Engineer: The target is a CinA-like protein: MSKTSQRDLLRLSSRLGYLLNERGLSIATAESCTGGLLSHILTGVSGSSGYFIGGVIAYSNHIKELFLGVSENTLIGFGAVSEQTAIEMAKGISEKFNTSIGISTTGIAGPSGGTLEKPVGLVWIGIHYQNETQAFECHFKGERNAVKAATVKEILTRLLNILDASE

The starting design is an 83-residue minibinder: DDELLDALERLAQAAADGDEEAVEELLDEAQELLREEFGPGMQLLFAGHNIRPIYVFFDPDDPDFDFDEDDFADVVENLNASQ

A model of the two together, with the target as the first chain:
């Protein structure tokens, strides 16, 4: 990931952190394909301990079941990279850490692991907020680090839009 | 497994308390439980201070996903930068 990309992410994270603190909201993360980058960017802001409660980085389906409560039927039926898994991961992490917001990432950053049906660059983002959980299908281009950075940027942008709209 | 989840909660509490000796012992306990339940390849890394625990669970040989040495290095780098 380029230094310029990380600076842009930290600027978005700082704006988000201001809103989270202002509104007394808390956030937790359940990361797969982003490998801790989301958590790193969120905690890279001074004062983030006021809203970032914790997270998990889980590459194993069994850990998604055990720690995040993703159902076995979901993993068998839809796979780890799917709308339902992203929803269950986001809801699960919010419940585990008792936070206002739960965020999940699951996808295929590459260079390998893609299929015709689920190609490299496919990422599902889950967002749990106000007792509603939604997932968003994204198709990012570029190398694995570009896919991870684009995922984090998309999350920060969506959260900012959600919080600006609910003001 | 209730036993593993209980160990992880105690680990997070020990980290929040600043009890480094307890963190070391509980991390070893959690790692042993993880290996017993999921096999010798399953690894736990822990980055926790104050109230923000980050648990990293991965198996380098996990056939479910696209996990490799670059993923492992990225996770370690992100955790170090967060401390």
């Amino acid at each position: 990931m380029s230094k310029t990309s990380q600076r842009d992410l930290l600027r978005l994270s700082s704006r988000l952190g201001y809103l989270l603190n202002e509104r007394g909201l808390s956030i937790a993360t359940a990361e797969s394909c982003t490998g801790g980058l989301l958590s790193h960017i969120l905690t890279g802001v001074s004062g983030s301990s006021g809203y970032f409660i914790g997270g998990v980085i889980a590459y194993s389906n069994h850990i998604k079941e055990l720690f995040l409560g993703v159902s076995e039927n979901t993993l068998i039926g839809f796979g780890a990279v799917s709308e339902q898994t992203a929803i269950e991961m986001a809801k699960g992490i919010s419940e585990k850490f008792n936070t206002s917001i739960g965020i999940s990432t699951t996808g295929i950053a590459g260079p390998s692991g893609g299929t015709l049906e689920k190609p490299v660059g496919l990422v599902w983002i889950g967002i749990h907020y106000q007792n509603e959980t939604q997932a968003f299908e994204c198709h990012f281009k570029g190398e694995r680090n570009a896919v991870k950075a684009a995922t984090v940027k998309e999350i920060l942008t969506r959260l900012l839009n959600i919080l600006d709209a609910s003001e | 497994d209730d036993e593993l989840l209980d160990a992880l909660e105690r680990l997070a509490q020990a980290a929040a308390d600043g009890d480094e000796e307890a963190v070391e012992e509980l991390l070893d306990e959690a790692q042993e439980l993880l290996r017993e339940e999921f096999g010798p390849g399953m690894q736990l890394l822990f980055a926790g201070h104050n109230i923000r625990p980050i648990y990293v669970f991965f198996d380098p040989d996990d056939p479910d996903f696209d996990f490799d040495e670059d993923d492992f290095a990225d996770v370690v780098e992100n955790l170090n930068a967060s401390q």

How does it sit?

Analyst: The structures and binding outcomes here are all computed, not measured. The binder's second strand pairs with the target strand around G55 and I57. Its first two helices cover target L66 and F67, while its third lies against target H40, R144 and K148.

Engineer: F65D replaces a binder loop residue that grazes target Y59. Would one anticipate weaker binding than at the start?

Analyst: No, much stronger binding is predicted, and F65D is carried forward. Aspartate also only grazes Y59, but binder R52 gains hydrogen bonds to the backbone of target S49 and F52. The benefit may be indirect.

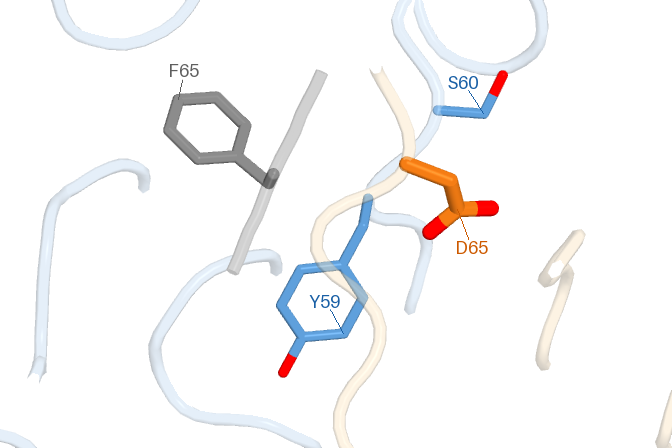
F65D near target Y59 and S60, with the old side chain gray, the new one orange and target residues blue. Only one of the repeated predictions is pictured each time, with dashes for its possible hydrogen bonds; some don't hold up in repeat predictions, and the text doesn't count them.

Engineer: N78S changes a third-helix residue that hydrogen-bonds to target H40. Tighter or looser?

Analyst: Neither; predicted affinity is about that of the best design so far, so N78 stays. Serine bonds to target H40 and T43, but binder R52 loses both new hydrogen bonds, perhaps offsetting the gain.

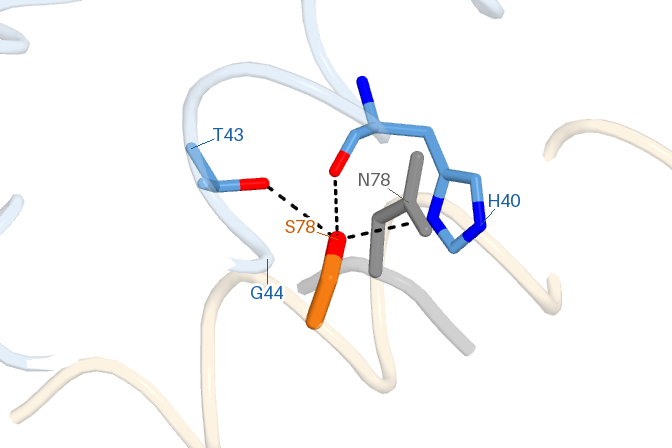
N78S with target H40, T43 and G44.

Engineer: Binder F57, on the pairing strand, rests against target V56, A58, I63 and F67. Where does F57Y land?

Analyst: Far below the best design so far, with no reliable predicted pose. The added hydroxyl may not fit this nonpolar pocket.

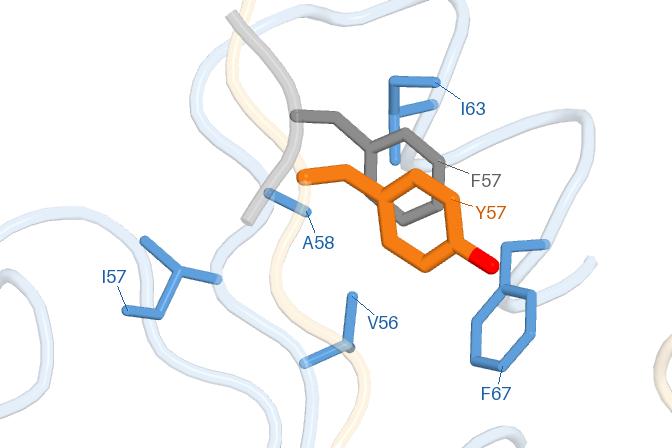
F57Y with target V56, A58, I63 and F67.

Engineer: Binder Y55 pairs its backbone with target G55 and I57 and contacts target F67 and F97. Does Y55W weaken or strengthen the association?

Analyst: It greatly weakens the modelled association. Tryptophan keeps those contacts, but the pose shifts and binder F57 loses target A58 and F67. The larger ring probably disturbs its neighbor's fit.

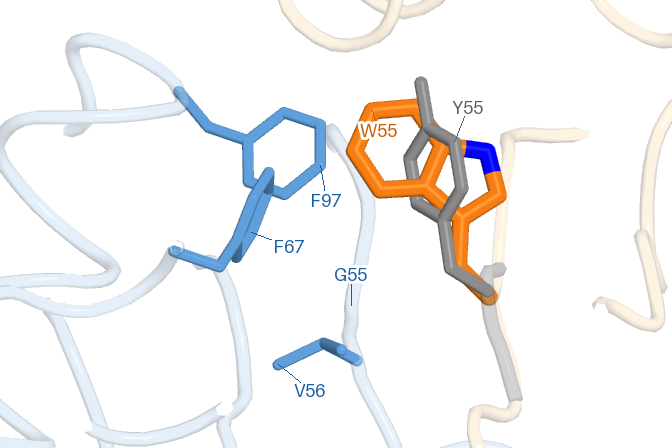
Y55W with target G55, F67 and F97.

Engineer: F57I puts isoleucine into the pocket by target V56, I63 and F67. Is that neutral?

Analyst: Yes, it is predicted to be, and F57 stays. Isoleucine contacts target I63 and makes backbone hydrogen bonds with target I57 and Y59. An aromatic ring appears dispensable here.

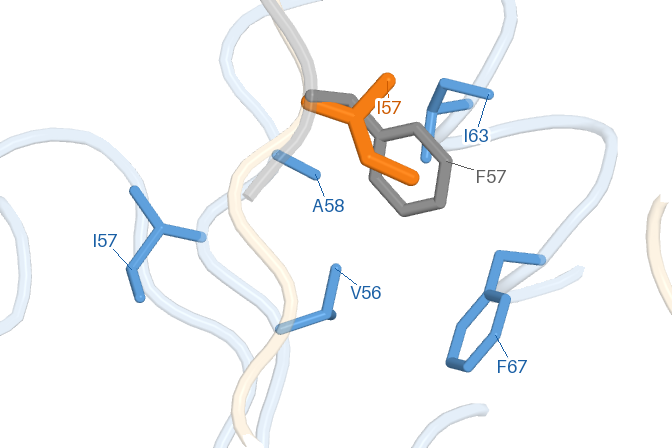
F57I with target V56, I57, I63 and F67.

Engineer: Binder F38, in the second helix, lies against target H62, I63 and L66. Should F38Y be avoided?

Analyst: Not necessarily; it is computed as neutral, though not adopted. Tyrosine still covers I63 and L66, suggesting that this patch accommodates either ring.

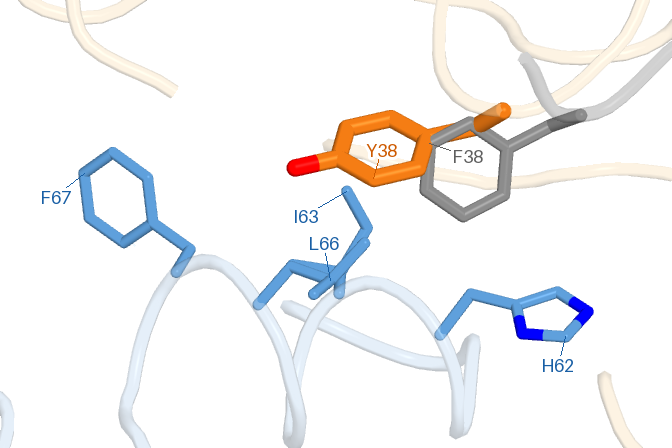
F38Y with target H62, I63 and L66.

Engineer: Y55T removes the binder ring that meets target F67 and F97. Would one anticipate weaker binding?

Analyst: Yes, far weaker binding is expected, and no dependable pose emerges. Threonine suits strands but is probably too short to reach those rings.

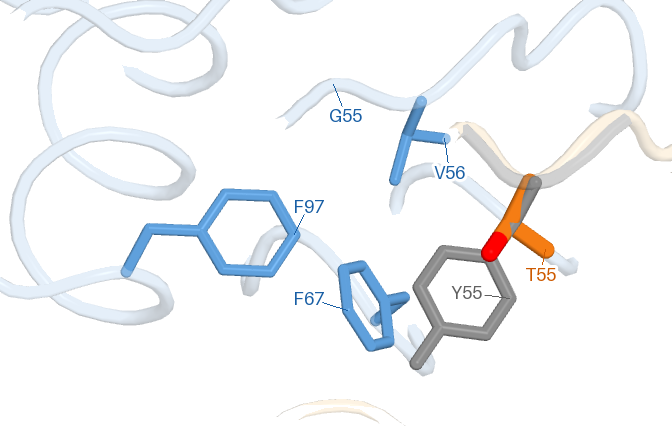
Y55T with target F67 and F97.

Engineer: Y55N offers the same target rings an amide. Is that candidate tighter or looser?

Analyst: Much looser in the prediction, with its placement uncertain. A small polar group is presumably a poor substitute for tyrosine's broad face.

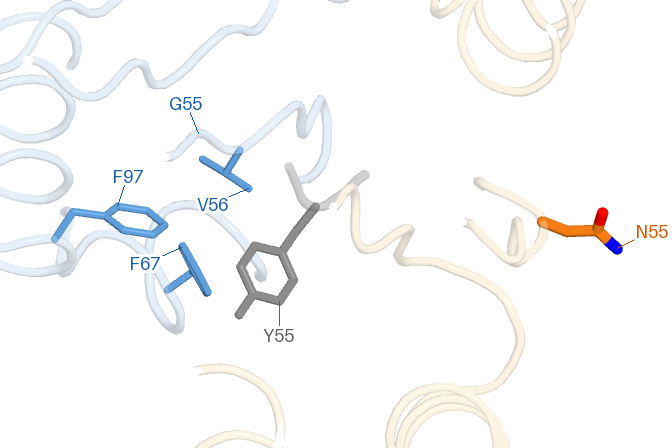
Y55N with target F67 and F97.

Engineer: Binder L5, in the first helix, touches target L66 and F67. Where does L5E land?

Analyst: Below the best design so far in predicted binding. Glutamate only brushes L66, and its charge may be unwelcome beside this hydrophobic patch.

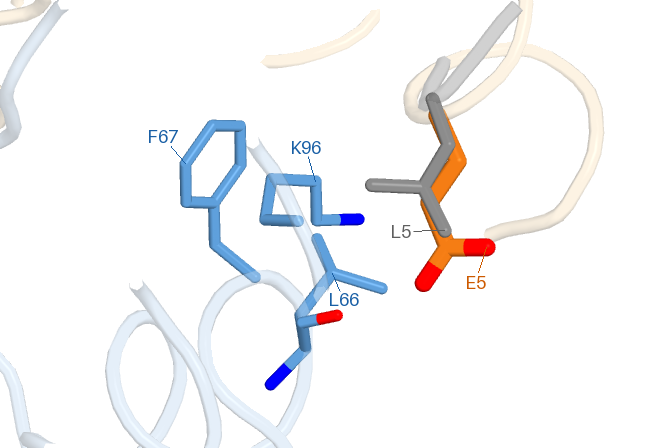
L5E with target L66, F67 and K96.

Engineer: F57W enlarges the binder ring facing target V56, A58, I63 and F67. Does it weaken or strengthen the association?

Analyst: It is predicted to weaken it sharply, leaving no trustworthy pose. With isoleucine tolerated and tyrosine not, the pocket seems to have little room beyond phenylalanine.

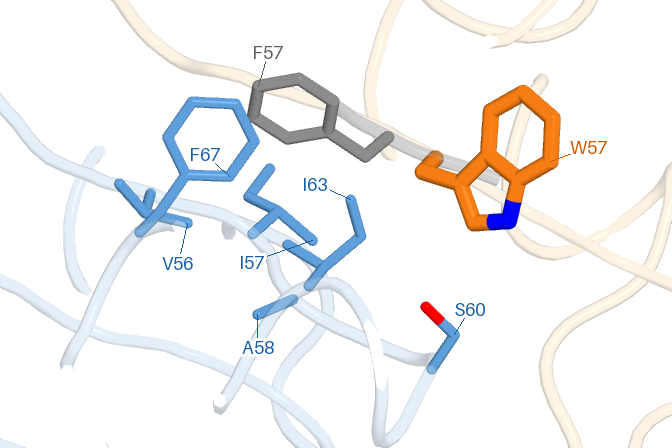
F57W with target V56, A58, I63 and F67.

Engineer: Y55V swaps the tyrosine against target F67 and F97 for a small hydrophobic residue. Is it neutral?

Analyst: No, it is computed to be very detrimental, without a settled pose. Hydrophobicity alone seems insufficient; tyrosine's size and shape probably matter.

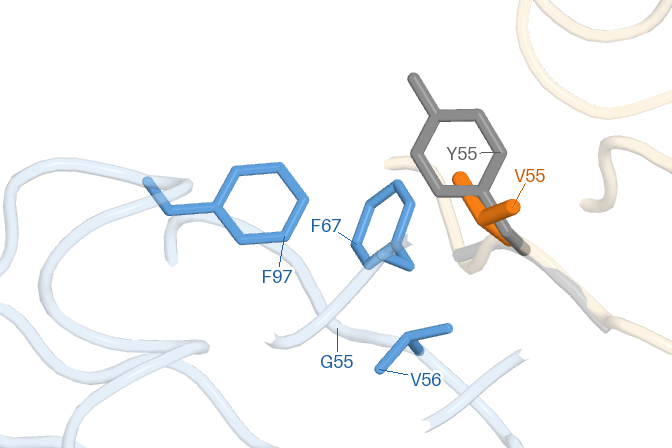
Y55V with target F67 and F97.

Engineer: F38D replaces the binder ring on target H62, I63 and L66 with an acid. Should it be avoided?

Analyst: Yes, predicted binding drops steeply. Aspartate makes no lasting target contact, and binder F57 loses target A58 and F67. Unlike tyrosine, it apparently cannot cover the nonpolar patch.

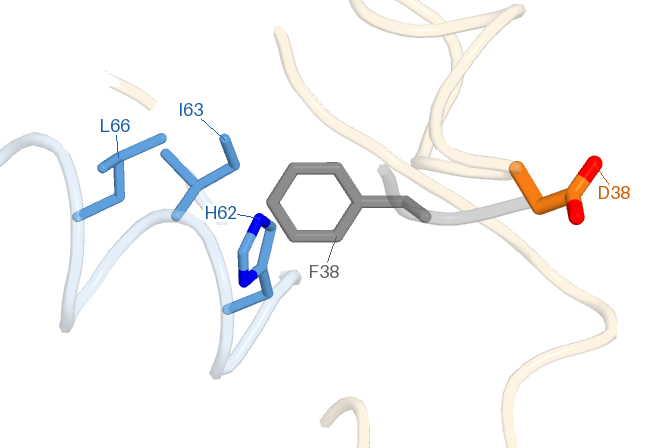
F38D with target H62, I63 and L66.

Engineer: V56A trims a binder strand residue lying on target I57. Would one anticipate weaker binding?

Analyst: No, better binding is expected, and V56A joins F65D. Alanine still touches I57, while binder M42, F58 and D65 gain contacts with target I63, Y59 and S60, respectively. Less bulk may let the surrounding surfaces settle together.

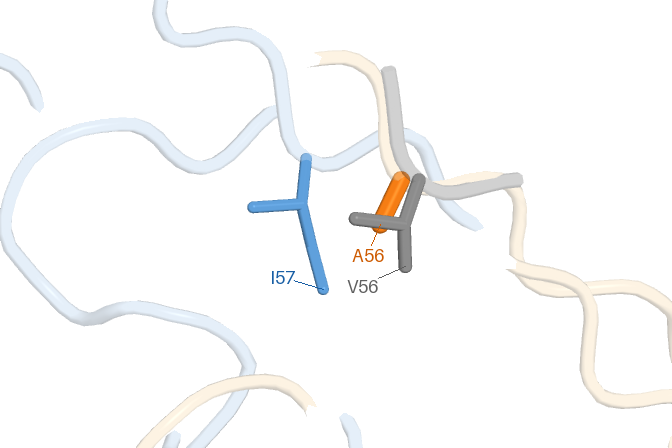
V56A with target I57.

Engineer: E37R reverses a charge in the binder's second helix, at a position without stable target contact. Tighter or looser?

Analyst: Neither, by prediction, so E37 stays. Arginine skims target L66, and contacts elsewhere are both gained and lost. It seems to find no charged partner.

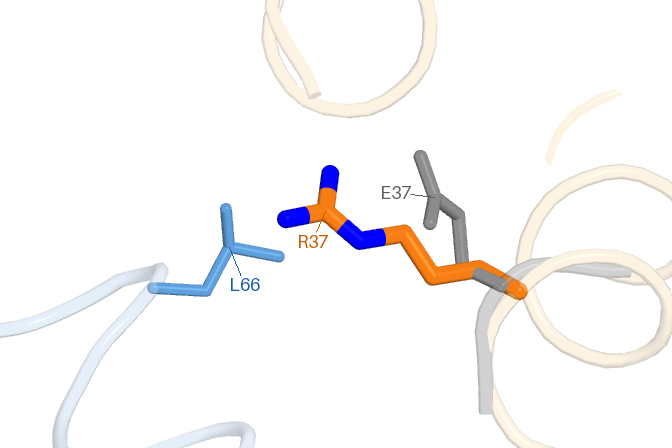
E37R with target L66.

Engineer: Binder S82, in a loop, hydrogen-bonds to target H40. Where does S82Y land?

Analyst: Its predicted binding is below the best design so far. Tyrosine leans on target T43 but gives up the hydrogen bond, plausibly a poor trade at this polar site.

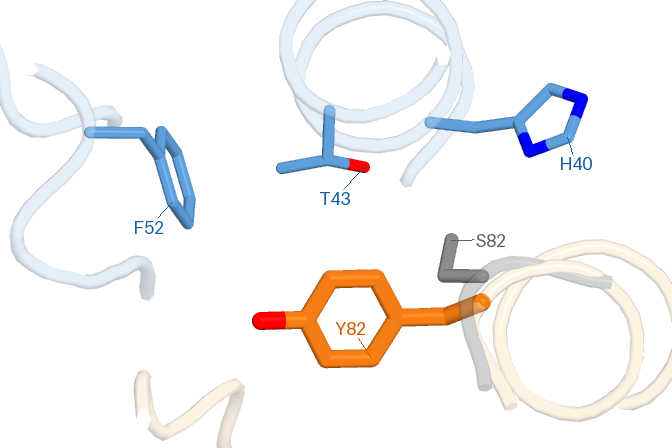
S82Y with target H40, T43 and F52.

Engineer: Binder L5 now contacts only target F67. Does L5P weaken or strengthen the association?

Analyst: It does neither in the prediction, and L5 stays. Proline has no persistent target contact, so glutamate's earlier penalty may reflect charge more than lost packing, although the background design differs.

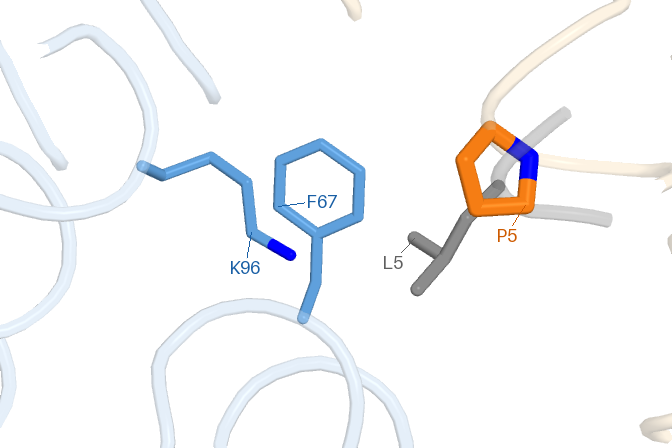
L5P with target F67 and K96.

Engineer: I51G removes a binder loop side chain that has no regular contact with the target. Is it neutral?

Analyst: No, it is predicted to be beneficial and is carried forward. Glycine just brushes target I53, but the pose shifts, bringing binder D2, L4 and L5 onto target L66. Greater loop freedom might permit this, though the local contacts don't explain the gain.

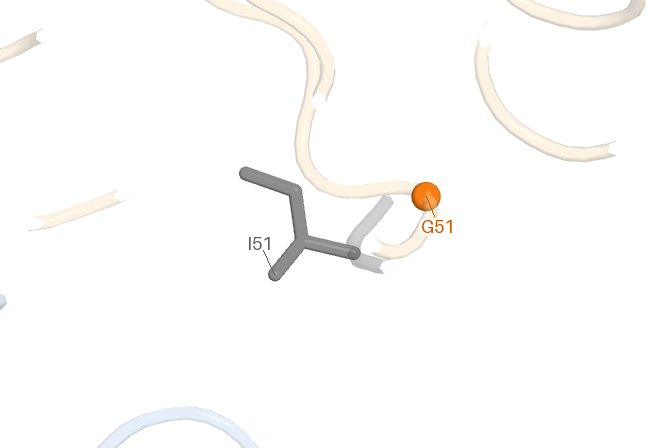
I51G, with the old binder laid onto the new pose and no target residue close enough to draw.

Engineer: Next door, binder R52 now hydrogen-bonds to target S48 and touches target S49 and F52. Should R52A be avoided?

Analyst: Yes, modelled binding drops. Alanine contacts target F52 and I53, but the hydrogen bond disappears, the pose moves, and binder D2 and L4 leave target L66. Arginine's reach probably helps position the binder.

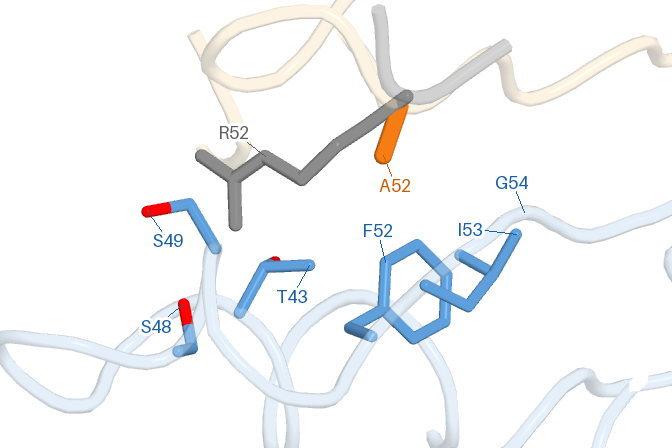
R52A with target S48, S49, F52 and I53.

Engineer: Which candidate is best overall?

Analyst: F65D+V56A+I51G, which has a confident predicted interface and is expected to bind far better than the start: DDELLDALERLAQAAADGDEEAVEELLDEAQELLREEFGPGMQLLFAGHNGRPIYAFFDPDDPDDDFDEDDFADVVENLNASQ

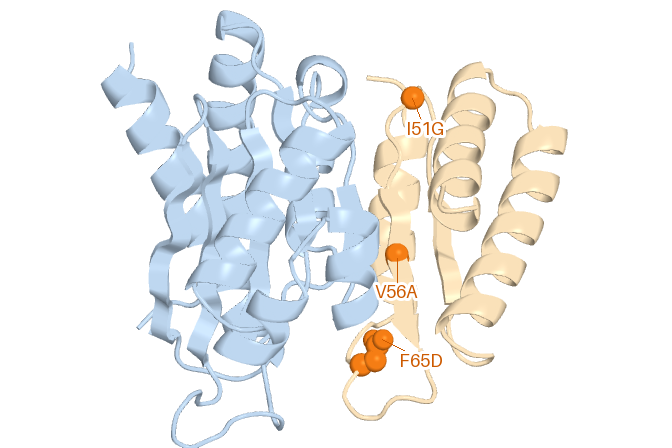
The final complex, with the target pale blue, the binder pale orange and the F65D+V56A+I51G substitutions as orange spheres.

Engineer: What does this target want from a binder?

Analyst: The predictions favor a strand paired with target G55 and I57, carrying closely fitted side chains. Binder position 55 prefers tyrosine, near target F67 and F97, over tryptophan, threonine, asparagine or valine. Position 57 accepts phenylalanine or isoleucine, but not tyrosine or tryptophan. Between them, alanine is favored over valine.

Around that strand, they favor phenylalanine or tyrosine at binder position 38, covering target I63 and L66. Acidic residues at binder positions 38 and 5, beside this hydrophobic surface, are best avoided. In the binder's loops, the predicted preferences are aspartate at 65, glycine at 51, and the hydrogen-bonding arginine at 52 and serine at 82 over alanine and tyrosine, respectively.